The target was a STAS/SEC14 domain-containing protein from the Terrabacteria group.

Target sequence: MTTVQFKTDNSVELELLQKINQALPEELQQQYNDLSAKMRSQTITPEEHQDLLTLIDIVEQADGDRLQHLIQLSQLRNISLAELMKQLQIHPQLVYV

Starting antibody Fv, with its heavy chain (HC) and light chain (LC) each numbered sequentially: VH: QVQLVQSGAEVKKPGASVKVSCKASGYTFTPNAISWVRQAPGQGLEWMGVIEPDGDTKYAQKLQGRVTMTTDTSTSTAYMELRSLRSDDTAVYYCARLLPQVLNVWGQGTTVTVSS VL: DIQMTQSPSSLSASVGDRVTITCRASEDINFWLSWYQQKPGKAPKLLIYAADRLHTGVPSRFSGSGSGTDFTLTISSLQPEDFATYYCQQAGKLITFGQGTKLEIK

The predicted pose of the binder on its target:
């Protein structure tokens, strides 16, 4: 059995897929949902508003990290980023969750 | 880092329309709203409206009926179209990301000149 | 529409001066007030949000205060790079900017 050539590629691809599919920690997602609800109901305090803006920065950083992994995987598979996202059923505006 | 890059300068005649684009850097268009703000030469900032991630829009009363804001999620691009142009529509047009109640990231501006 | 009135419209000051700019809303906007700095040919930059919260990277000589209808931006010791036009912005109901305050070298 000779699989050496694909062994490294499979390991890298698996790692990229795991990172791409990694959800935000449940705690952060719940905090985001709670603060967003307070914003919509106009019950948010100035401190909670600042927390929401900070959390949005965290989410945007995670989106950027995910995008880098998607680019790397598209290069590994020798397909466009758009085609990869289609294959993985990733929609541009539904990166969270 | 999120960055907003706008389309180039435009020269239009009265009665025409203009459509300015605003492309978010990176692949993912953020879930936050895009607001449009204009500034006539030597004048202050004038809010035009906002388009939210779900496609809902709110427009300044002065511009209601003449402005349309849209997004294209596949290209991470927001658009502002202003119709029935007048000479007093000459301005620099900015897009800006509206975080909850805060405009923290601004495009470079697009100069629109309306002259006969 | 909520109208925002800034005072003064223009101001001449020297480096090192303490500068105060005010903004009045036509109705109660709670703490939903932001301040922006704009230099000629450039997009505005956020200085202060939620009336008194300093945006990341903004020098501590800038401060904001107020709630309800009356708001103040203070520059404690004016620097050469602070000569610009300043705008307040409300977000209590839609968005409205003040007319601006041009800060010039004396």
């Amino acid at each position: 059995m000779t699989t050496v050539q694909f062994k490294t590629d499979n390991s890298v691809e698996l790692e990229l897929l795991q990172k791409i599919n990694q959800a935000l920690p449940e705690e952060l997602q719940q905090q985001y949902n709670d603060l967003s609800a307070k914003m919509r109901s106009q019950t948010i305090t100035p401190e909670e508003h600042q927390d929401l803006l900070t959390l949005i920065d965290i989410v945007e950083q995670a989106d950027g990290d995910r995008l880098q992994h998607l680019i790397q995987l598209s290069q590994l598979r020798n397909i466009s980023l758009a085609e990869l996202m289609k294959q993985l059923q990733i929609h541009p505006q539904l990166v969270y969750v | 880092q999120v960055q907003l890059v706008q389309s180039g300068a435009e020269v239009k005649k009265p009665g025409a329309s203009v459509k300015v684009s605003c492309k978010a850097s990176g692949y993912t268009f953020t879930p936050n709203a895009i607001s449009w703000v204009r500034q006539a030469p030597g004048q202050g900032l004038e809010w035009m409206g906002v388009i939210e991630p779900d496609g809902d829009t709110k427009y300044a009363q002065k511009l209601q009926g003449r402005v349309t804001m849209t997004t294209d999620t596949s290209t991470s691009t927001a658009y502002m179209e202003l119709r029935s142009l007048r000479s007093d529509d000459t301005a620099v047009y900015y897009c800006a990301r509206l975080l909850p109640q805060v405009l923290n990231v601004w495009g470079q501006g697009t100069t629109v000149t309306v002259s006969s | 529409d909520i109208q925002m009135t800034q005072s003064p419209s223009s101001l001449s000051a020297s480096v090192g001066d303490r500068v105060t700019i005010t903004c009045r809303a036509s109705e109660d906007i709670n703490f939903w007030l932001s301040w922006y700095q704009q230099k000629p040919g450039k997009a505005p930059k956020l200085l202060i949000y939620a009336a008194d919260r300093l945006h990341t990277g903004v020098p501590s000589r800038f401060s904001g205060s107020g709630s309800g209808t009356d708001f103040t931006l203070t520059i404690s010791s004016l620097q050469p790079e602070d000569f610009a036009t300043y705008y307040c912005q409300q977000a209590g109901k839609l968005i409205t900017f003040g007319q601006g305050t041009k800060l010039e070298i004396k």

All structures and binding effects described here were computed, not measured.

The first round put glycine in place of HC Phe29 and tyrosine in place of HC Arg97, and the variant was predicted to underperform the starting design, which remained the reference. It could not be placed reliably on the target. HC Phe29 had made no steady contact, but HC Arg97, in CDR-H3, had formed a salt bridge with the target's Glu60, which uncharged tyrosine cannot do.

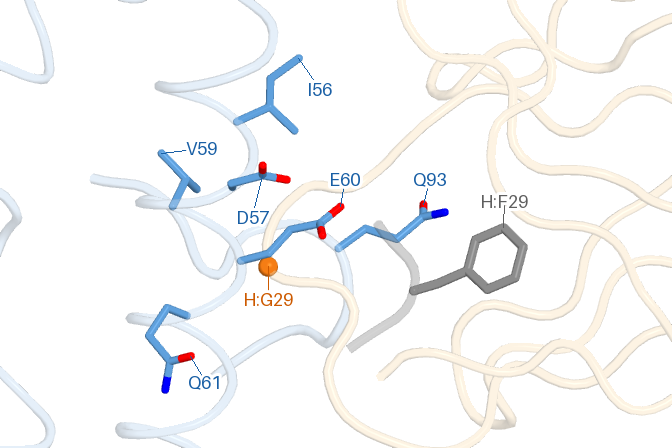
Glycine in place of HC Phe29, laid onto the earlier pose near the target's Val59 and Glu60, with the old side chain gray, the new one orange and the target's residues blue. In every panel, a dashed line is a polar contact in that particular model; some don't hold up in repeat predictions, and the text doesn't count them.

Next came leucines in place of HC Phe29 and HC Val102. This variant was the better predicted binder and became the reference. The pose shifted, and HC Leu29, in CDR-H1, settled against the target's Asp63, Arg66, Leu70 and Met85. HC Leu102 packed on the target's Leu53, which valine had only grazed, and HC Thr30 gained a hydrogen bond to Asp63. Either leucine may have helped by covering more nonpolar surface.

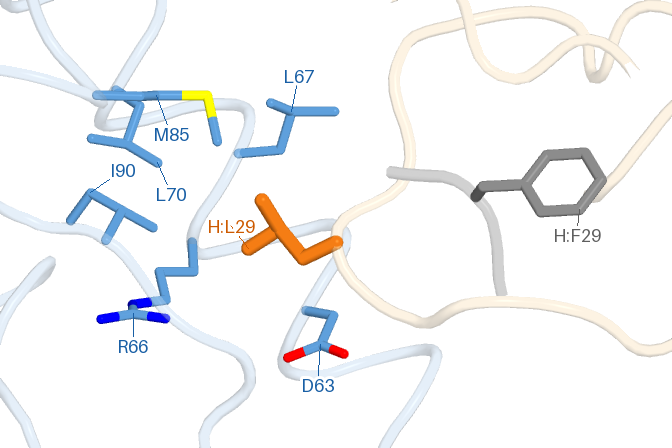
Leucine in place of HC Phe29 by the target's Asp63, Arg66, Leu70 and Met85, with the old binder laid onto the new pose.

Carrying methionine in place of the framework residue LC Tyr49, the antibody was expected to bind worse than the reference. Tyrosine had rested on the target's His49 and Leu53 and hydrogen-bonded to Gln50. Methionine, with neither ring nor hydroxyl, kept only Leu53, and the pose moved.

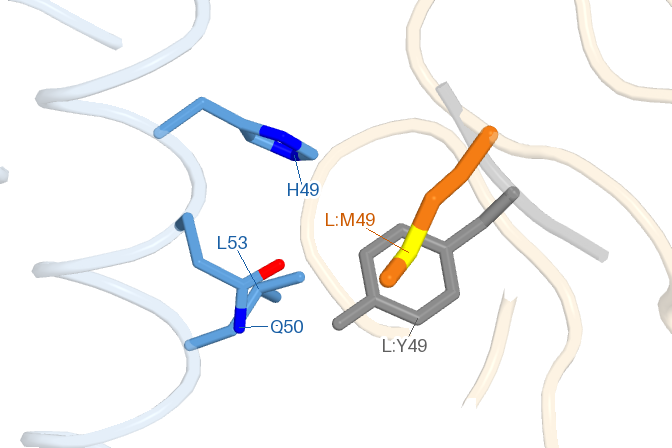
Methionine in place of LC Tyr49, with the target's His49, Gln50 and Leu53.

Together, tryptophan in place of HC Thr30, serine in place of HC Asn32 and alanine in place of HC Pro100 strengthened the modelled association, and all were carried forward. Tryptophan traded threonine's hydrogen bond for packing on the target's Ile90, His91 and Pro92, while serine, like asparagine before it, made only glancing contact. Alanine gave up proline's hydrophobic packing but kept its backbone hydrogen bond to the target's His49 and added another to the backbone of Val97. Unlike proline, alanine has a backbone NH to donate, which may explain the new bond.

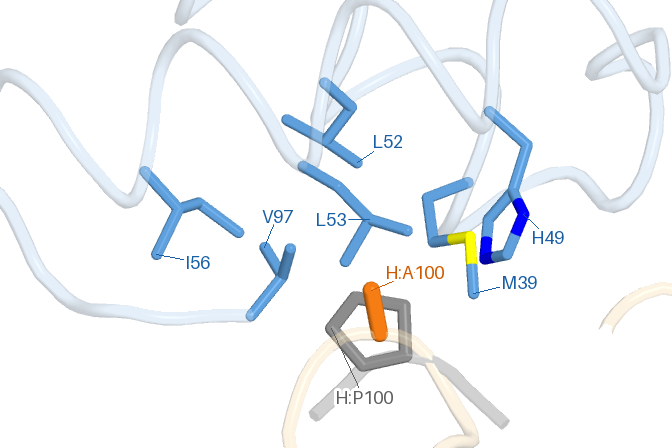
Alanine in place of HC Pro100, among the target's Met39, His49, Ile56 and Val97.

With aspartate in place of HC Trp30, asparagine in place of HC Ser32 and proline in place of LC Gly92, the design fell far short of the reference in prediction. Aspartate only brushed the target where tryptophan had packed, asparagine found no steady partner, and HC Ala100 lost its bond to the target's Val97. The LC proline skimmed the target's Gln42 much as glycine had, so the visible damage lay on the HC side.

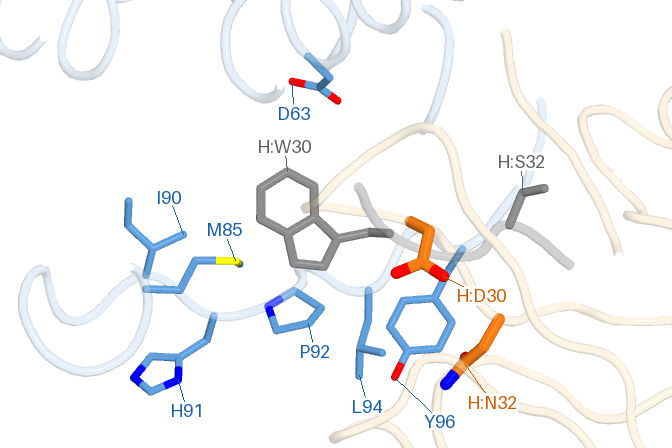
Aspartate in place of HC Trp30 and asparagine in place of HC Ser32, near the target's Asp63, Pro92 and Tyr96.

Between the reference and a variant with aspartate in place of HC Tyr27 and phenylalanine in place of HC Leu99, the calculations preferred the reference. Phenylalanine kept leucine's packing on the target's Ile56 and Tyr96 and also reached Glu60. HC position 27 was only lightly engaged either way, but aspartate brought a negative charge near that same glutamate. Repulsion or crowding could have been responsible.

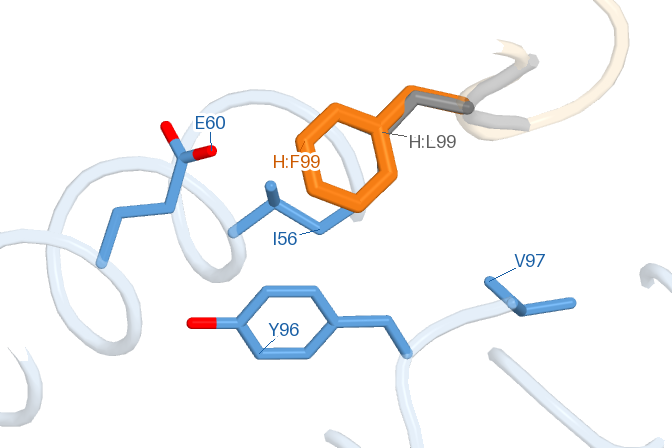
Phenylalanine in place of HC Leu99, with the target's Ile56, Glu60 and Tyr96.

Given aspartate in place of HC Leu99 and tyrosine in place of LC Phe31, the antibody was predicted to bind far worse. No dependable pose emerged. LC Phe31 had lain on the target's Ile44, Thr45 and Pro46, and tyrosine adds only a hydroxyl. The likelier culprit was aspartate, a charge put into a hydrophobic contact close to the target's Glu60.

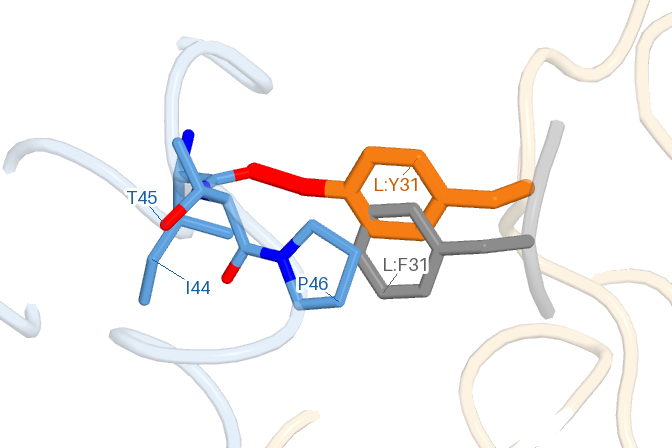
Tyrosine in place of LC Phe31, beside the target's Ile44, Thr45 and Pro46.

Isoleucine in place of HC Trp30 left the computed association about the same, and the reference stayed. Isoleucine packed on the target's Leu94 and Tyr96 instead of Ile90 through Pro92, and LC Arg53 picked up a salt bridge to the target's Glu47. The large ring was apparently dispensable.

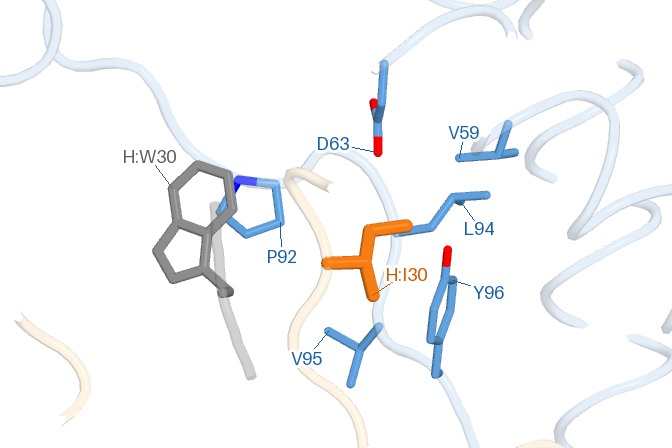
Isoleucine in place of HC Trp30 near the target's Leu94 and Tyr96, with the old binder laid onto the new pose.

A design with methionine in place of HC Pro53, phenylalanine in place of HC Arg97 and tryptophan in place of LC Tyr49 was predicted to perform far below the reference. Its position on the target was uncertain. HC Pro53 had contributed little contact, but the other swaps removed the charge that paired with the target's Glu60 and enlarged the ring lying on His49 and Leu53. Their effects could not be separated.

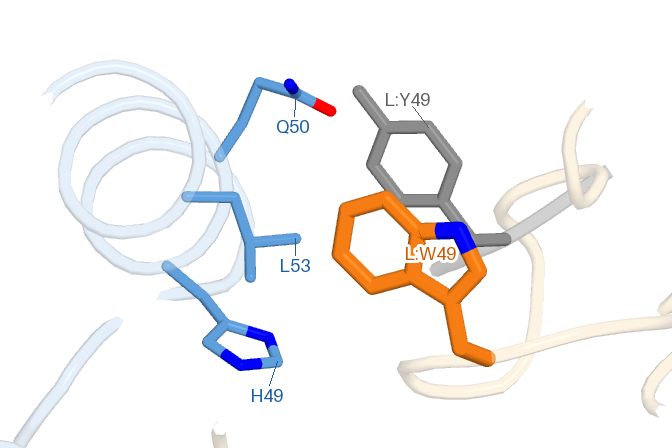
Tryptophan in place of LC Tyr49, with the target's His49, Gln50 and Leu53.

Asparagine in place of HC Leu99, tried alone, gave a poorer predicted binder than the reference. It still touched the target's Ile56 and even hydrogen-bonded to Glu60, but no longer packed on Tyr96. A new polar bond seemingly did not repay the lost hydrophobic contact.

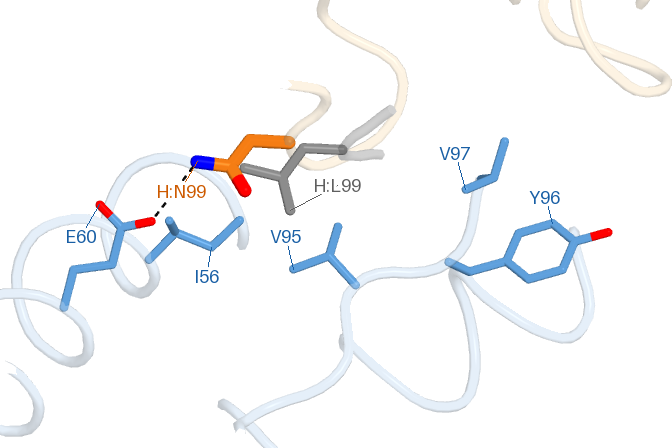
Asparagine in place of HC Leu99, among the target's Ile56, Glu60 and Tyr96.

Bearing tryptophan in place of HC Ser32, methionine in place of HC Gln101 and arginine in place of HC Leu102, the antibody was modelled to bind less well. Tryptophan gained packing on the target's Tyr96, the other two kept their respective partners, Met39 and Leu53, and HC Trp30 slipped off His91. These contacts did not clearly explain the decline, though arginine's charge may have sat poorly against leucine.

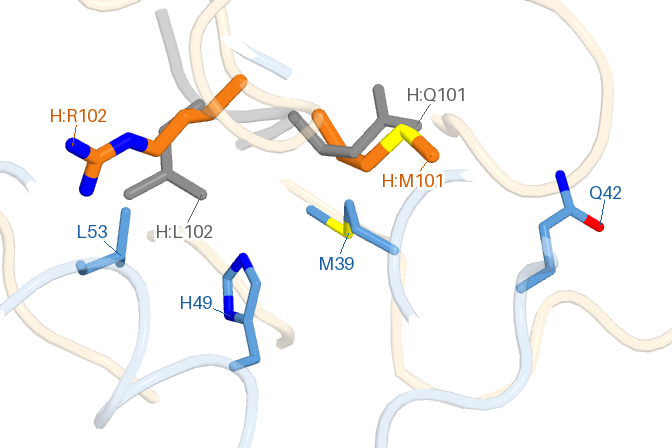
Methionine in place of HC Gln101 and arginine in place of HC Leu102, by the target's Met39 and Leu53.

Within CDR-H3, phenylalanine in place of HC Leu98, glycine in place of HC Leu99 and tyrosine in place of HC Leu102 greatly weakened the predicted association. No trustworthy pose was found. HC Leu98 had lacked a steady partner, but glycine removed the side chain covering the target's Ile56 and Tyr96, and tyrosine added bulk at Leu53. The loop's shape may also have changed.

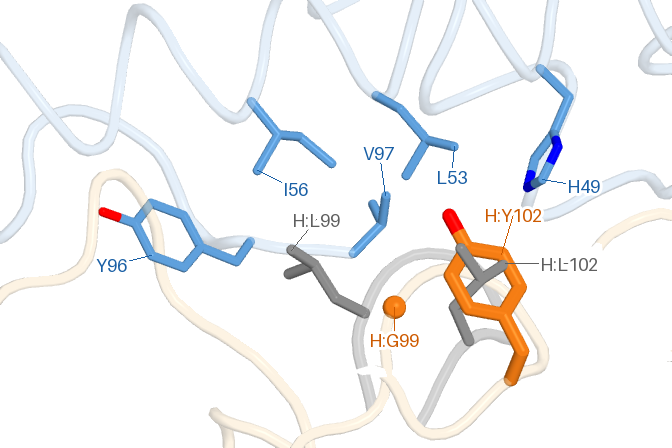
Glycine in place of HC Leu99 and tyrosine in place of HC Leu102, laid onto the earlier pose by the target's Leu53, Ile56 and Tyr96.

Another round put prolines in place of HC Ala100 and LC Tyr49, and the variant was computed to underperform by a wide margin. In a shifted pose, HC Pro100 regained packing on the target's Met39, Leu52 and Ile56 but lacked the backbone bond to Val97. LC Pro49 lost tyrosine's hold on the target's His49 and Leu53 altogether.

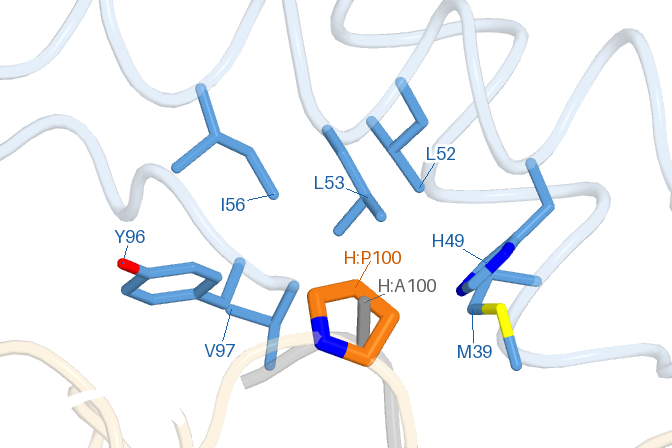
Proline in place of HC Ala100, with the target's Met39, His49, Leu52, Ile56 and Val97.

Against a variant with methionine in place of LC Trp32 and threonine in place of LC Tyr49, the reference was by far the better predicted binder. Tryptophan had spanned the target's Met39, Ile44 and His49, whereas methionine reached only Met39. Threonine scarcely met Leu53, and the pose moved. The target's His49 thus lost both of these aromatic neighbors, a plausible reason for the drop.

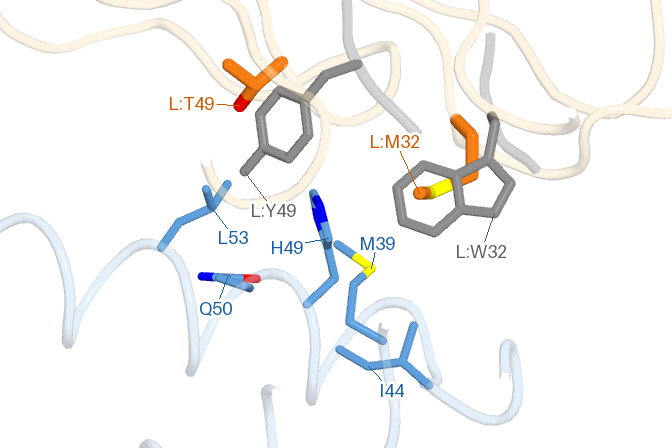
Methionine in place of LC Trp32 and threonine in place of LC Tyr49, around the target's Met39, Ile44, His49 and Leu53.

With threonine back in place of HC Trp30, the antibody was expected to bind better, and it became the reference. Threonine hydrogen-bonded to the target's Asp63 through both side chain and backbone and packed on Val95 and Tyr96, while HC Pro31 took over the contact with Pro92. Similarly branched isoleucine had brought no gain, which pointed to the hydroxyl. The result also suggested that the earlier triple swap had owed its improvement to HC Ser32, HC Ala100 or both.

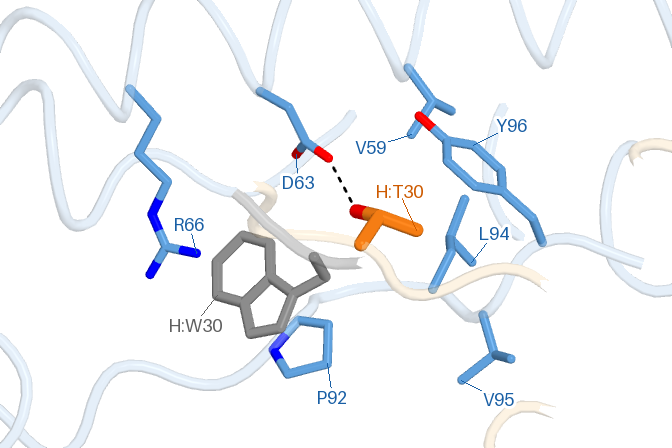
Threonine in place of HC Trp30, with the target's Asp63, Pro92, Val95 and Tyr96.

Isoleucine in place of HC Leu99, along with glutamate in place of LC His55, strengthened the predicted association, and both were kept. Isoleucine packed on the target's Ile56 and Tyr96 just as leucine had, and neither residue at LC position 55 made steady contact. The contacts therefore left the gain unexplained.

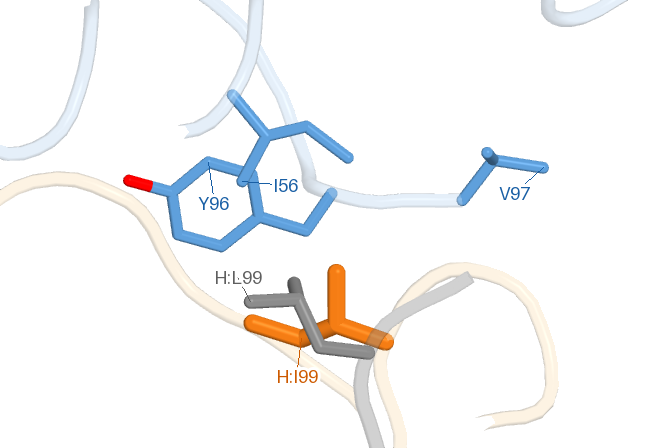
Isoleucine in place of HC Leu99, by the target's Ile56, Tyr96 and Val97.

That design was the best overall, with a confidently modelled interface and far better predicted binding than the start. It carried HC Leu29, Ser32, Ile99, Ala100 and Leu102, plus LC Glu55.

Final sequences: VH: QVQLVQSGAEVKKPGASVKVSCKASGYTLTPSAISWVRQAPGQGLEWMGVIEPDGDTKYAQKLQGRVTMTTDTSTSTAYMELRSLRSDDTAVYYCARLIAQLLNVWGQGTTVTVSS VL: DIQMTQSPSSLSASVGDRVTITCRASEDINFWLSWYQQKPGKAPKLLIYAADRLETGVPSRFSGSGSGTDFTLTISSLQPEDFATYYCQQAGKLITFGQGTKLEIK

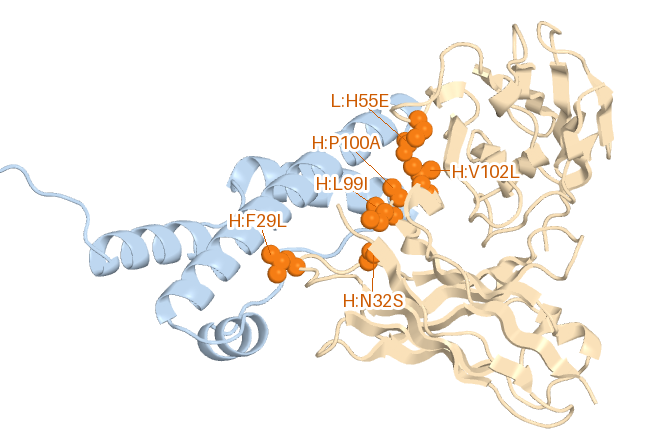
The final complex, with the target pale blue, the binder pale orange and the side chains that differ from the start as orange spheres.

The predictions favored medium aliphatic side chains at HC position 29 beside the target's Arg66 and Leu67, at HC 99 against Ile56 and Tyr96, and at HC 102 against Leu53. They favored specific polar partners too: HC Thr30 for the target's Asp63, HC Arg97 for Glu60, and the backbone of HC Ala100 for His49 and Val97. On the light chain, the preferred designs kept the rings of LC Phe31, Trp32 and Tyr49 around the target's His49.

The clearest things to avoid, each tested alone, were polar asparagine at HC 99 and flexible methionine at LC 49. Every other replacement of LC Tyr49 also fared badly in prediction, as did aromatics at HC 97, aspartate at HC 30 or 99 and glycine at HC 29 or 99, though always in the company of other swaps.